# An antibody Fv against a dihydrodipicolinate synthase family protein

The starting design is an antibody Fv whose loops lie across a helix, a strand and neighbouring loops of a dihydrodipicolinate synthase family protein from Gammaproteobacteria. None of these binders was made or tested; all structures and binding effects are predictions.

Target: MSLDLRGLTPAPVTPFTRDGQVDHNAIQRLGSWLGSIDCVKGLVVLGHAGEGTFLSHKEQMQVIESFVKSVDDKIPVIAGITLEGTSV

Starting design: VH: EVQLQQSGPGLVKPSQTLSLTCAISGDSLDGPLVYWNWIRQSPSRGLEWLGRTYHLDNWQNDYAVSVKSRITINPDTSKNQFSLQLNSVTPEDTAVYYCARRHPRVIGLPGDEPSVVWGQGTMVTVSS VL: QAVVTQPASVSGSPGQSITISCTGTSSDTNYGNRASWYQQHPGKAPKLIIYEVNKRPSGISYRFSGSKSGNTASLTISGLQAEDEANYYCSSGPSPKSFGGGTKVTVL

The predicted pose of the binder on its target:
Amino acid sequence: MSLDLRGLTPAPVTPFTRDGQVDHNAIQRLGSWLGSIDCVKGLVVLGHAGEGTFLSHKEQMQVIESFVKSVDDKIPVIAGITLEGTSV
Amino acid sequence: EVQLQQSGPGLVKPSQTLSLTCAISGDSLDGPLVYWNWIRQSPSRGLEWLGRTYHLDNWQNDYAVSVKSRITINPDTSKNQFSLQLNSVTPEDTAVYYCARRHPRVIGLPGDEPSVVWGQGTMVTVSS
Amino acid sequence: QAVVTQPASVSGSPGQSITISCTGTSSDTNYGNRASWYQQHPGKAPKLIIYEVNKRPSGISYRFSGSKSGNTASLTISGLQAEDEANYYCSSGPSPKSFGGGTKVTVL
């Protein structure tokens, strides 16, 4: 790996409201904070096993979109396929 | 193919409101993973981002600090358009104004290349 | 937030290589990892030519390449051609939000 990849790549869990809905406000706060940390070089979203079972395809896209907008080009966003790639 | 077509007057008097519209074809204004931007360009300031609107649960706006007190960007999903209003203009607001669609890159999704599609530009002169 | 600085002009002869530098502020330690470049010919909208430091969108010539060193990103145009005469803008990402002042490239 190059020097550019020598940092943290967090894989946050998807936050939910008390009513069981995706908490987009929490995503905005979390993504904005993680994207502002100098050693954070990327963000893996939907990276935890079972999240796809819990979320519809539409909800998964909304989670991805919400995190993408929260980091606002500060760091790259990686959709959960990274876990599958690392198992090879 | 996504295309952005701009319209609006090219001459505005000082103290009035600059108003431009950007019509979208080939995409939906409220679609996912997209930002709708206004940018302007003048010889003295170069390229200057003004603000954006985007749909995430509801419509959101982000505005550049330099114009935040005077700018409004309005989406209109029924016409598939978004507009720029800039209040209280001065000759320093003279510029070419562009609308732009930005689609971000997400690693692991199809079409993992970012894109920015620009409107044709509208020269706006603020003069008496 | 991030302020980026680039030279006002660079010139070169046909067939040569030129390099344009773009340096972020000292407070933006991630700038070099996110740099993008736009090309603008007179009378036309800017066009994204490099994103994420060194990646080319589809349809962009291999003559355009990007690199970084610390908080400085560089655009190199090899095999300089008359059509490369344009203004070039760096940005902190492919989003059209934070632009450098632009560099006019002149082909001699």

Binder residues carry H: (heavy) or L: (light) and are numbered sequentially along each chain; target residues have no prefix. In CDR-H3, H:Ile107 pairs backbones with strand residues Val77 and Ala79, while H:Val106 and H:Leu109 rest on Ile64 of the helix. CDR-H1 and CDR-H2 follow that helix, and CDR-L1 meets the Asp38 loop.

## The helix face and the Asp38 loop

Round 1 combines H:Y35F, H:L56I, H:G108Y and L:R34K. Originally, H:Tyr35 touches Lys69; H:Leu56 touches Glu65, Ser66 and Lys69; H:Gly108 is free; and L:Arg34 meets Lys74. Predicted affinity holds level, so the starting design stays. H:Ile56 shifts toward Gln62 and L:Lys34 adds Ile75 and Pro76, but L:Asn30 loses its Lys41 hydrogen bond, perhaps offsetting any gain.

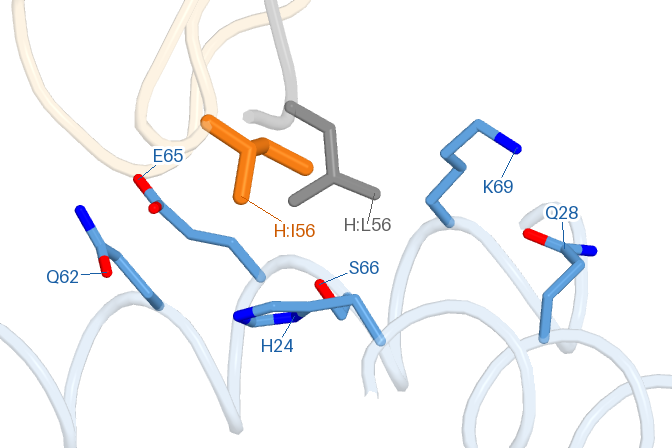
H:L56I near Gln62 and Glu65, with the old side chain gray, the new orange and target residues blue. In every panel, a dashed line is a polar contact in that particular model; the description keeps to bonds found in a majority of the models.

Round 2 tries H:L56Q on the helix and L:T29R, where threonine hydrogen-bonds to Asp38. The pair is predicted to be harmless but is not kept. A hydrogen bond to Ser66 and a salt bridge to Asp38 form, possibly balanced by losses including the H:Arg52 bridge to Asp72.

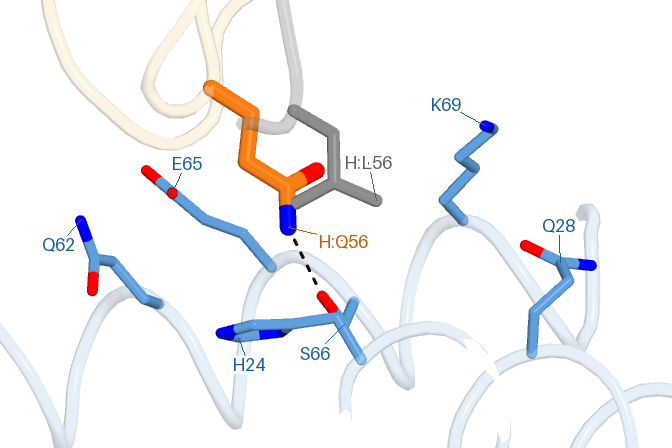
H:L56Q beside Glu65 and Ser66.

Round 3 makes H:D57L, at a position without steady contact, and L:N30R, where asparagine bonds to Lys41 and the Asp38 backbone. Predicted affinity rises, and both mutations are carried forward. H:Leu57 packs against His24 and Gln62. L:Arg30 lies along Asp38 and Ile75 and bonds to the Gly35 and Val40 backbone, whose carbonyls probably suit its long reach and multiple donors. Either mutation could be responsible.

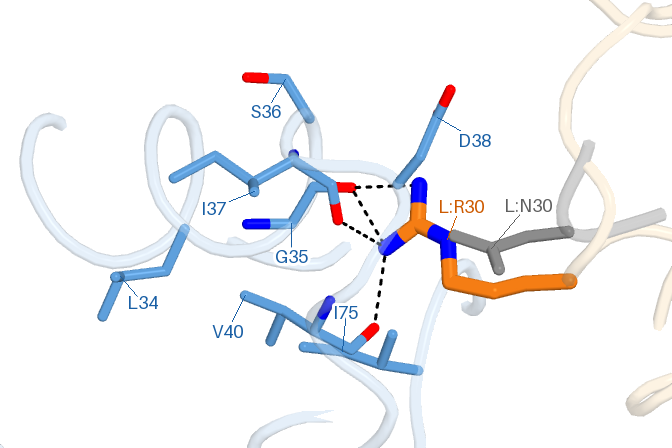
L:N30R among Gly35, Asp38, Val40 and Ile75.

In round 4, L:R30P replaces that arginine and H:P104G removes a proline resting on Val68. This is expected to hurt and is dropped. Neither replacement holds a contact, plausibly because glycine has no side chain to pack and proline cannot donate hydrogen bonds.

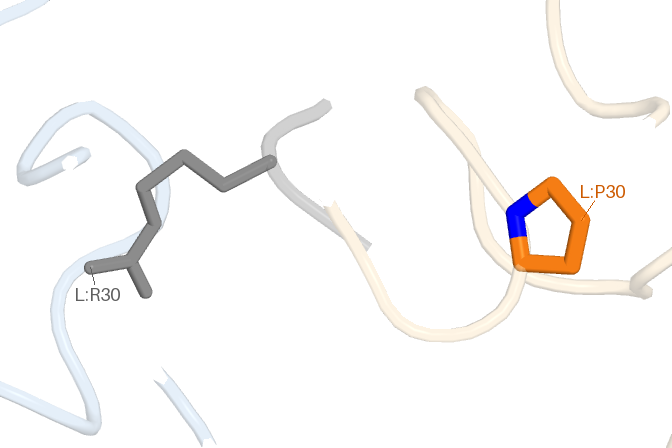
L:R30P, with the old binder overlaid on the new pose and no target residue near enough to draw.

## Charges around Asp38, Lys69 and Asp73

Round 5 pairs H:P110L, at a free position, with L:D28K, which reverses a negative charge near Asp38. Predicted binding is about unchanged, and neither is kept. The new side chains find no steady partner, so relieving that repulsion seems to offer little.

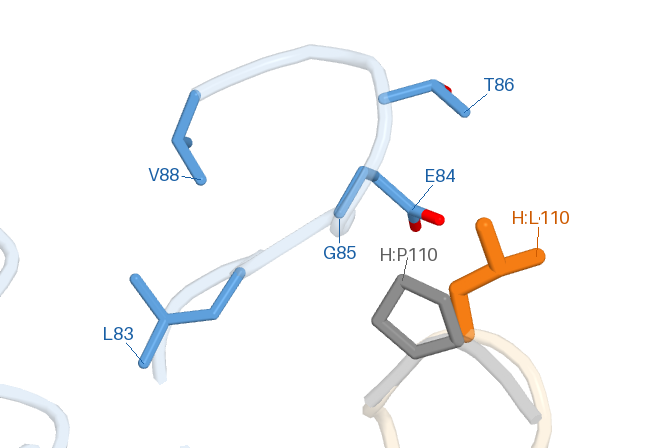
H:P110L with Leu83, Glu84 and Thr86.

Round 6 introduces H:Y54N, where tyrosine packs against Lys69, and L:S95K, where serine grazes Asp73. The expected effect is neutral, leaving the best design so far in place. H:Asn54 hydrogen-bonds to Lys69, and L:Lys95 bridges to Asp72 and Asp73. These polar gains may only repay lost packing and the cost of shedding water.

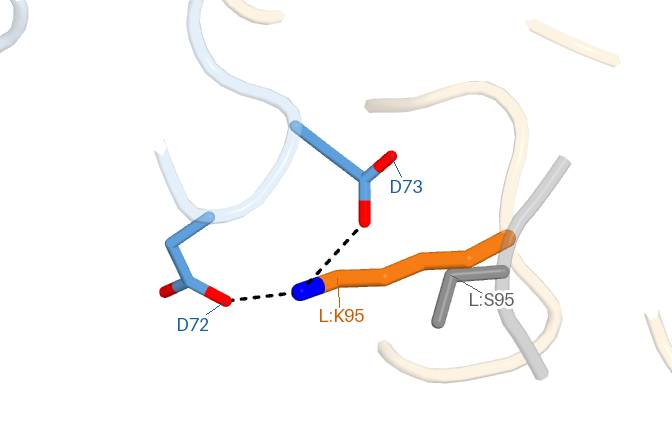
L:S95K beside Asp72 and Asp73.

## The Ile64 patch and the loops beside it

Round 7 makes H:R102K, H:L109W, L:R30K and L:R34W. H:Arg102 and L:Arg34 bridge to Asp73, H:Leu109 covers Met61, Ile64 and Ala79, and L:Arg30 holds the Asp38 loop. Predicted affinity falls, and the set is discarded. The lysines preserve their predecessors' contacts, but H:Trp109 loses Ala79 and L:Trp34 loses Asp73, making the tryptophans plausible causes.

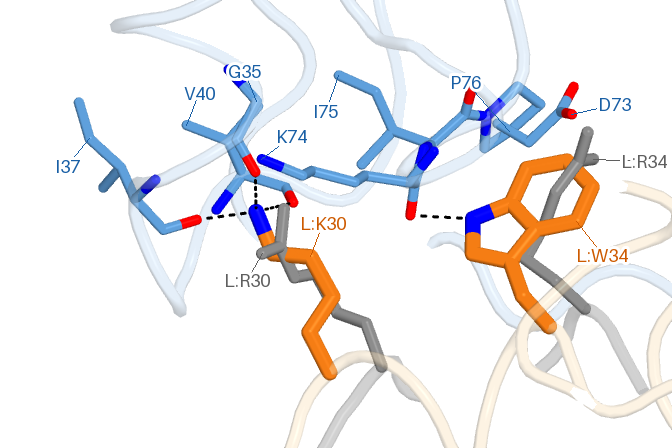
L:R30K and L:R34W with Gly35, Val40, Asp73 and Ile75.

Round 8 combines H:V106L, where valine touches Ile64 and Val77, with L:R30W at the Asp38 loop. It is predicted to weaken binding greatly and is dropped. L:Trp30 lets go of the loop. H:Leu106 keeps its partners, but H:Leu109 loses Met61 and Ile64, suggesting that added bulk displaces it.

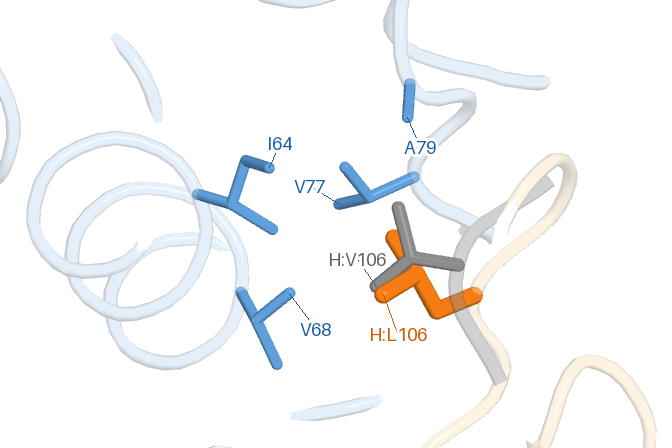
H:V106L beside Ile64 and Val77.

Round 9 brings H:L33R, H:L57G, H:V106A and H:L109A. H:Leu33 lies on Met61 and Glu65, H:Leu57 on His24 and Gln62, and the others around Ile64. Predicted affinity falls sharply, so the set is rejected. The model cannot place the binder reliably, leaving its contacts unknown; removing so much hydrophobic surface is a likely cause.

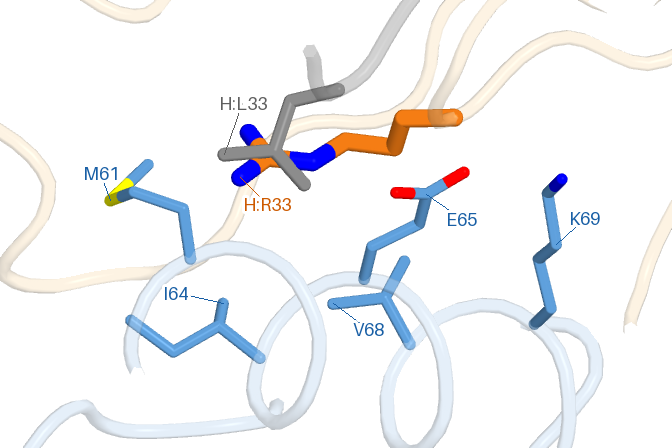
H:L33R with Met61, Glu65 and Val68.

Round 10 makes H:R52S, L:T29P, L:N33D and L:G93S. By now H:Arg52 only brushes Lys69, and the others lack steady contacts. The combination is predicted to be helpful and becomes the best design so far. L:Pro29 packs against Asp38, while L:Asp33 and L:Ser93 graze Lys41 and Asp73, respectively. L:Arg30 gains Lys41, L:Arg34 the Ile75 backbone and L:Pro94 Asp73. The light-chain loops may be better seated, though no single mutation can be credited.

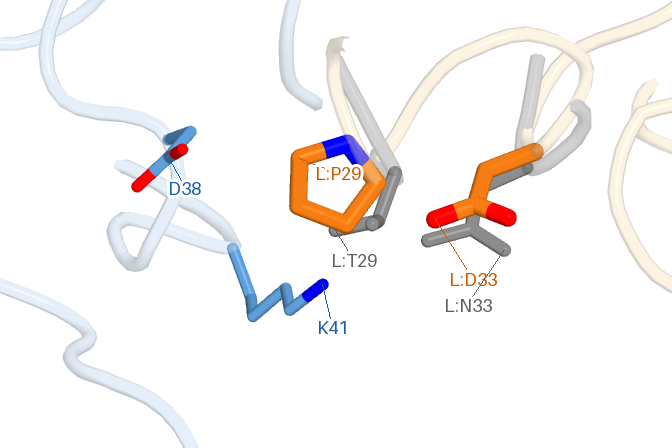
L:T29P and L:N33D near Asp38 and Lys41.

Round 11 tries H:V106Y, over Ile64 and Val77, with L:R30Q, at the arginine bonded to Gly35, Ile37 and Val40. The pair is expected to hurt substantially and is discarded. L:Gln30 retains only Ile37 and Asp38. H:Tyr106 adds Ala79, but H:Leu109 again loses Met61 and Ile64, consistent with crowding.

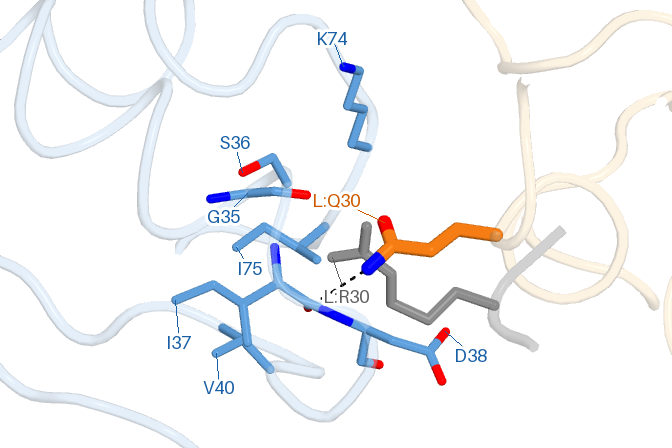
L:R30Q with Gly35, Ile37, Asp38 and Val40.

## The strand, the helix and the rim

In round 12, H:P104D replaces the proline on Val68, and H:I107F the strand-pairing residue on Ile78. Predicted affinity falls, and neither is kept. Both positions retain their contacts, and only H:Leu56 slips from Gln62, so the contacts explain little.

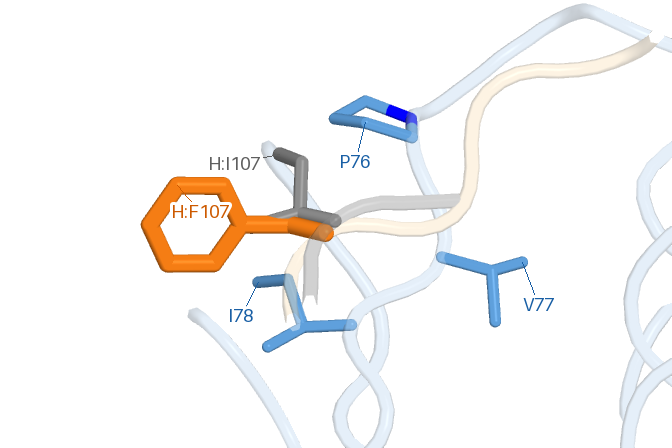
H:I107F beside Pro76, Val77 and Ile78.

Round 13 enlarges the Lys69 partner with H:Y54W and the Met61, Ile64 and Ala79 partner with H:L109F. This is predicted to be harmful and is dropped. H:Trp54 still meets Lys69, but H:Phe109 loses Ala79, as tryptophan did, and light-chain contacts with Asp73 and Ile75 thin out. Flat rings may fit this patch less well than branched leucine.

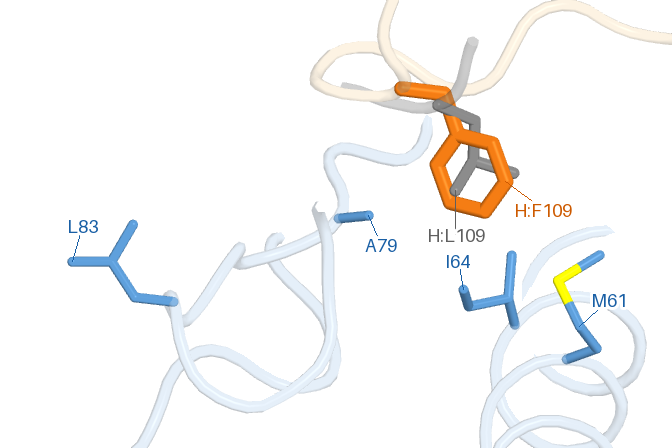
H:L109F with Met61, Ile64 and Ala79.

Round 14 makes H:L56H, where leucine covers Gln62, Glu65 and Ser66, and H:Q60N, at a free position. Predicted affinity stays level, and the design stands. Histidine adds hydrogen bonds to Glu65 and Ser66, while the H:Asp62 bridge to Lys69 disappears. This polar stretch of helix appears to accept varied partners.

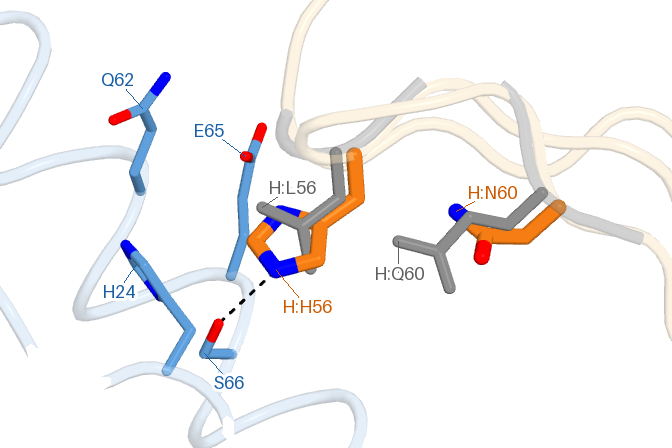
H:L56H and H:Q60N with Gln62, Glu65 and Ser66.

Round 15 combines H:Y35F, H:L57F, L:D28N and L:R30S. H:Tyr35 skims Val68 and Lys69, H:Leu57 covers His24 and Gln62, L:Asp28 grazes Asp38, and L:Arg30 grips the loop backbone. The set is predicted to weaken binding and is rejected. Both phenylalanines pack against the target, but L:Ser30 merely brushes Lys74, probably being too short to reach the Asp38 loop.

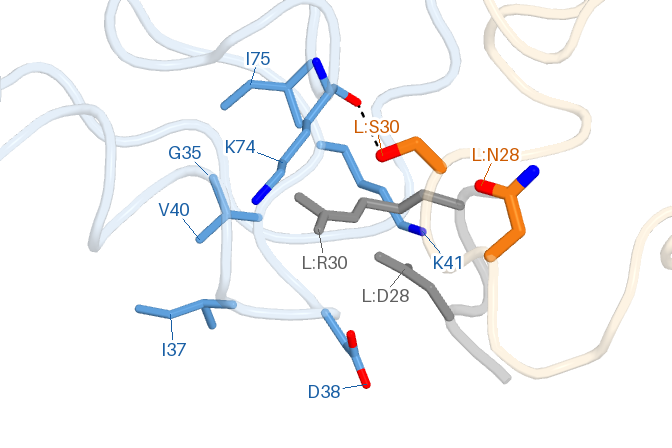
L:R30S and L:D28N with Asp38, Val40 and Lys74.

## The whole interface

The best design overall comes from round 10. It carries H:R52S, H:D57L, L:T29P, L:N30R, L:N33D and L:G93S, and is predicted to bind better than the start, with a confidently modelled interface.

Final design: VH: EVQLQQSGPGLVKPSQTLSLTCAISGDSLDGPLVYWNWIRQSPSRGLEWLGSTYHLLNWQNDYAVSVKSRITINPDTSKNQFSLQLNSVTPEDTAVYYCARRHPRVIGLPGDEPSVVWGQGTMVTVSS VL: QAVVTQPASVSGSPGQSITISCTGTSSDPRYGDRASWYQQHPGKAPKLIIYEVNKRPSGISYRFSGSKSGNTASLTISGLQAEDEANYYCSSSPSPKSFGGGTKVTVL

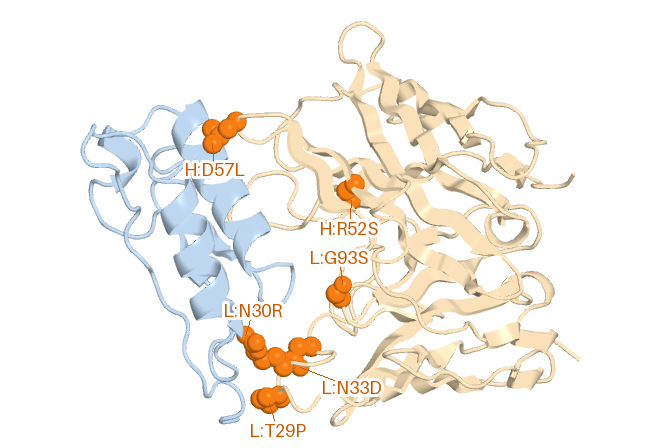
The final complex, with the target pale blue, the binder pale orange and mutated side chains as orange spheres.

The predictions favor a compact, nonpolar CDR-H3: H:Pro104 on Val68, H:Val106 and H:Leu109 around Ile64, and H:Ile107 along the strand, supported by H:Leu33 and H:Leu57 on the helices. They also favor a long hydrogen-bond donor, L:Arg30, at the Asp38 loop with L:Pro29 beside it, and positive partners for Asp72 and Asp73 in L:Lys97, H:Arg102 and L:Arg34. H:Leu56 tolerates substitution, and extra salt bridges at the rim bring no evident gain. Although the mutations always come in groups, the predictions argue against resizing H:Val106, shrinking H:Leu109 or making it aromatic, and replacing L:Arg30.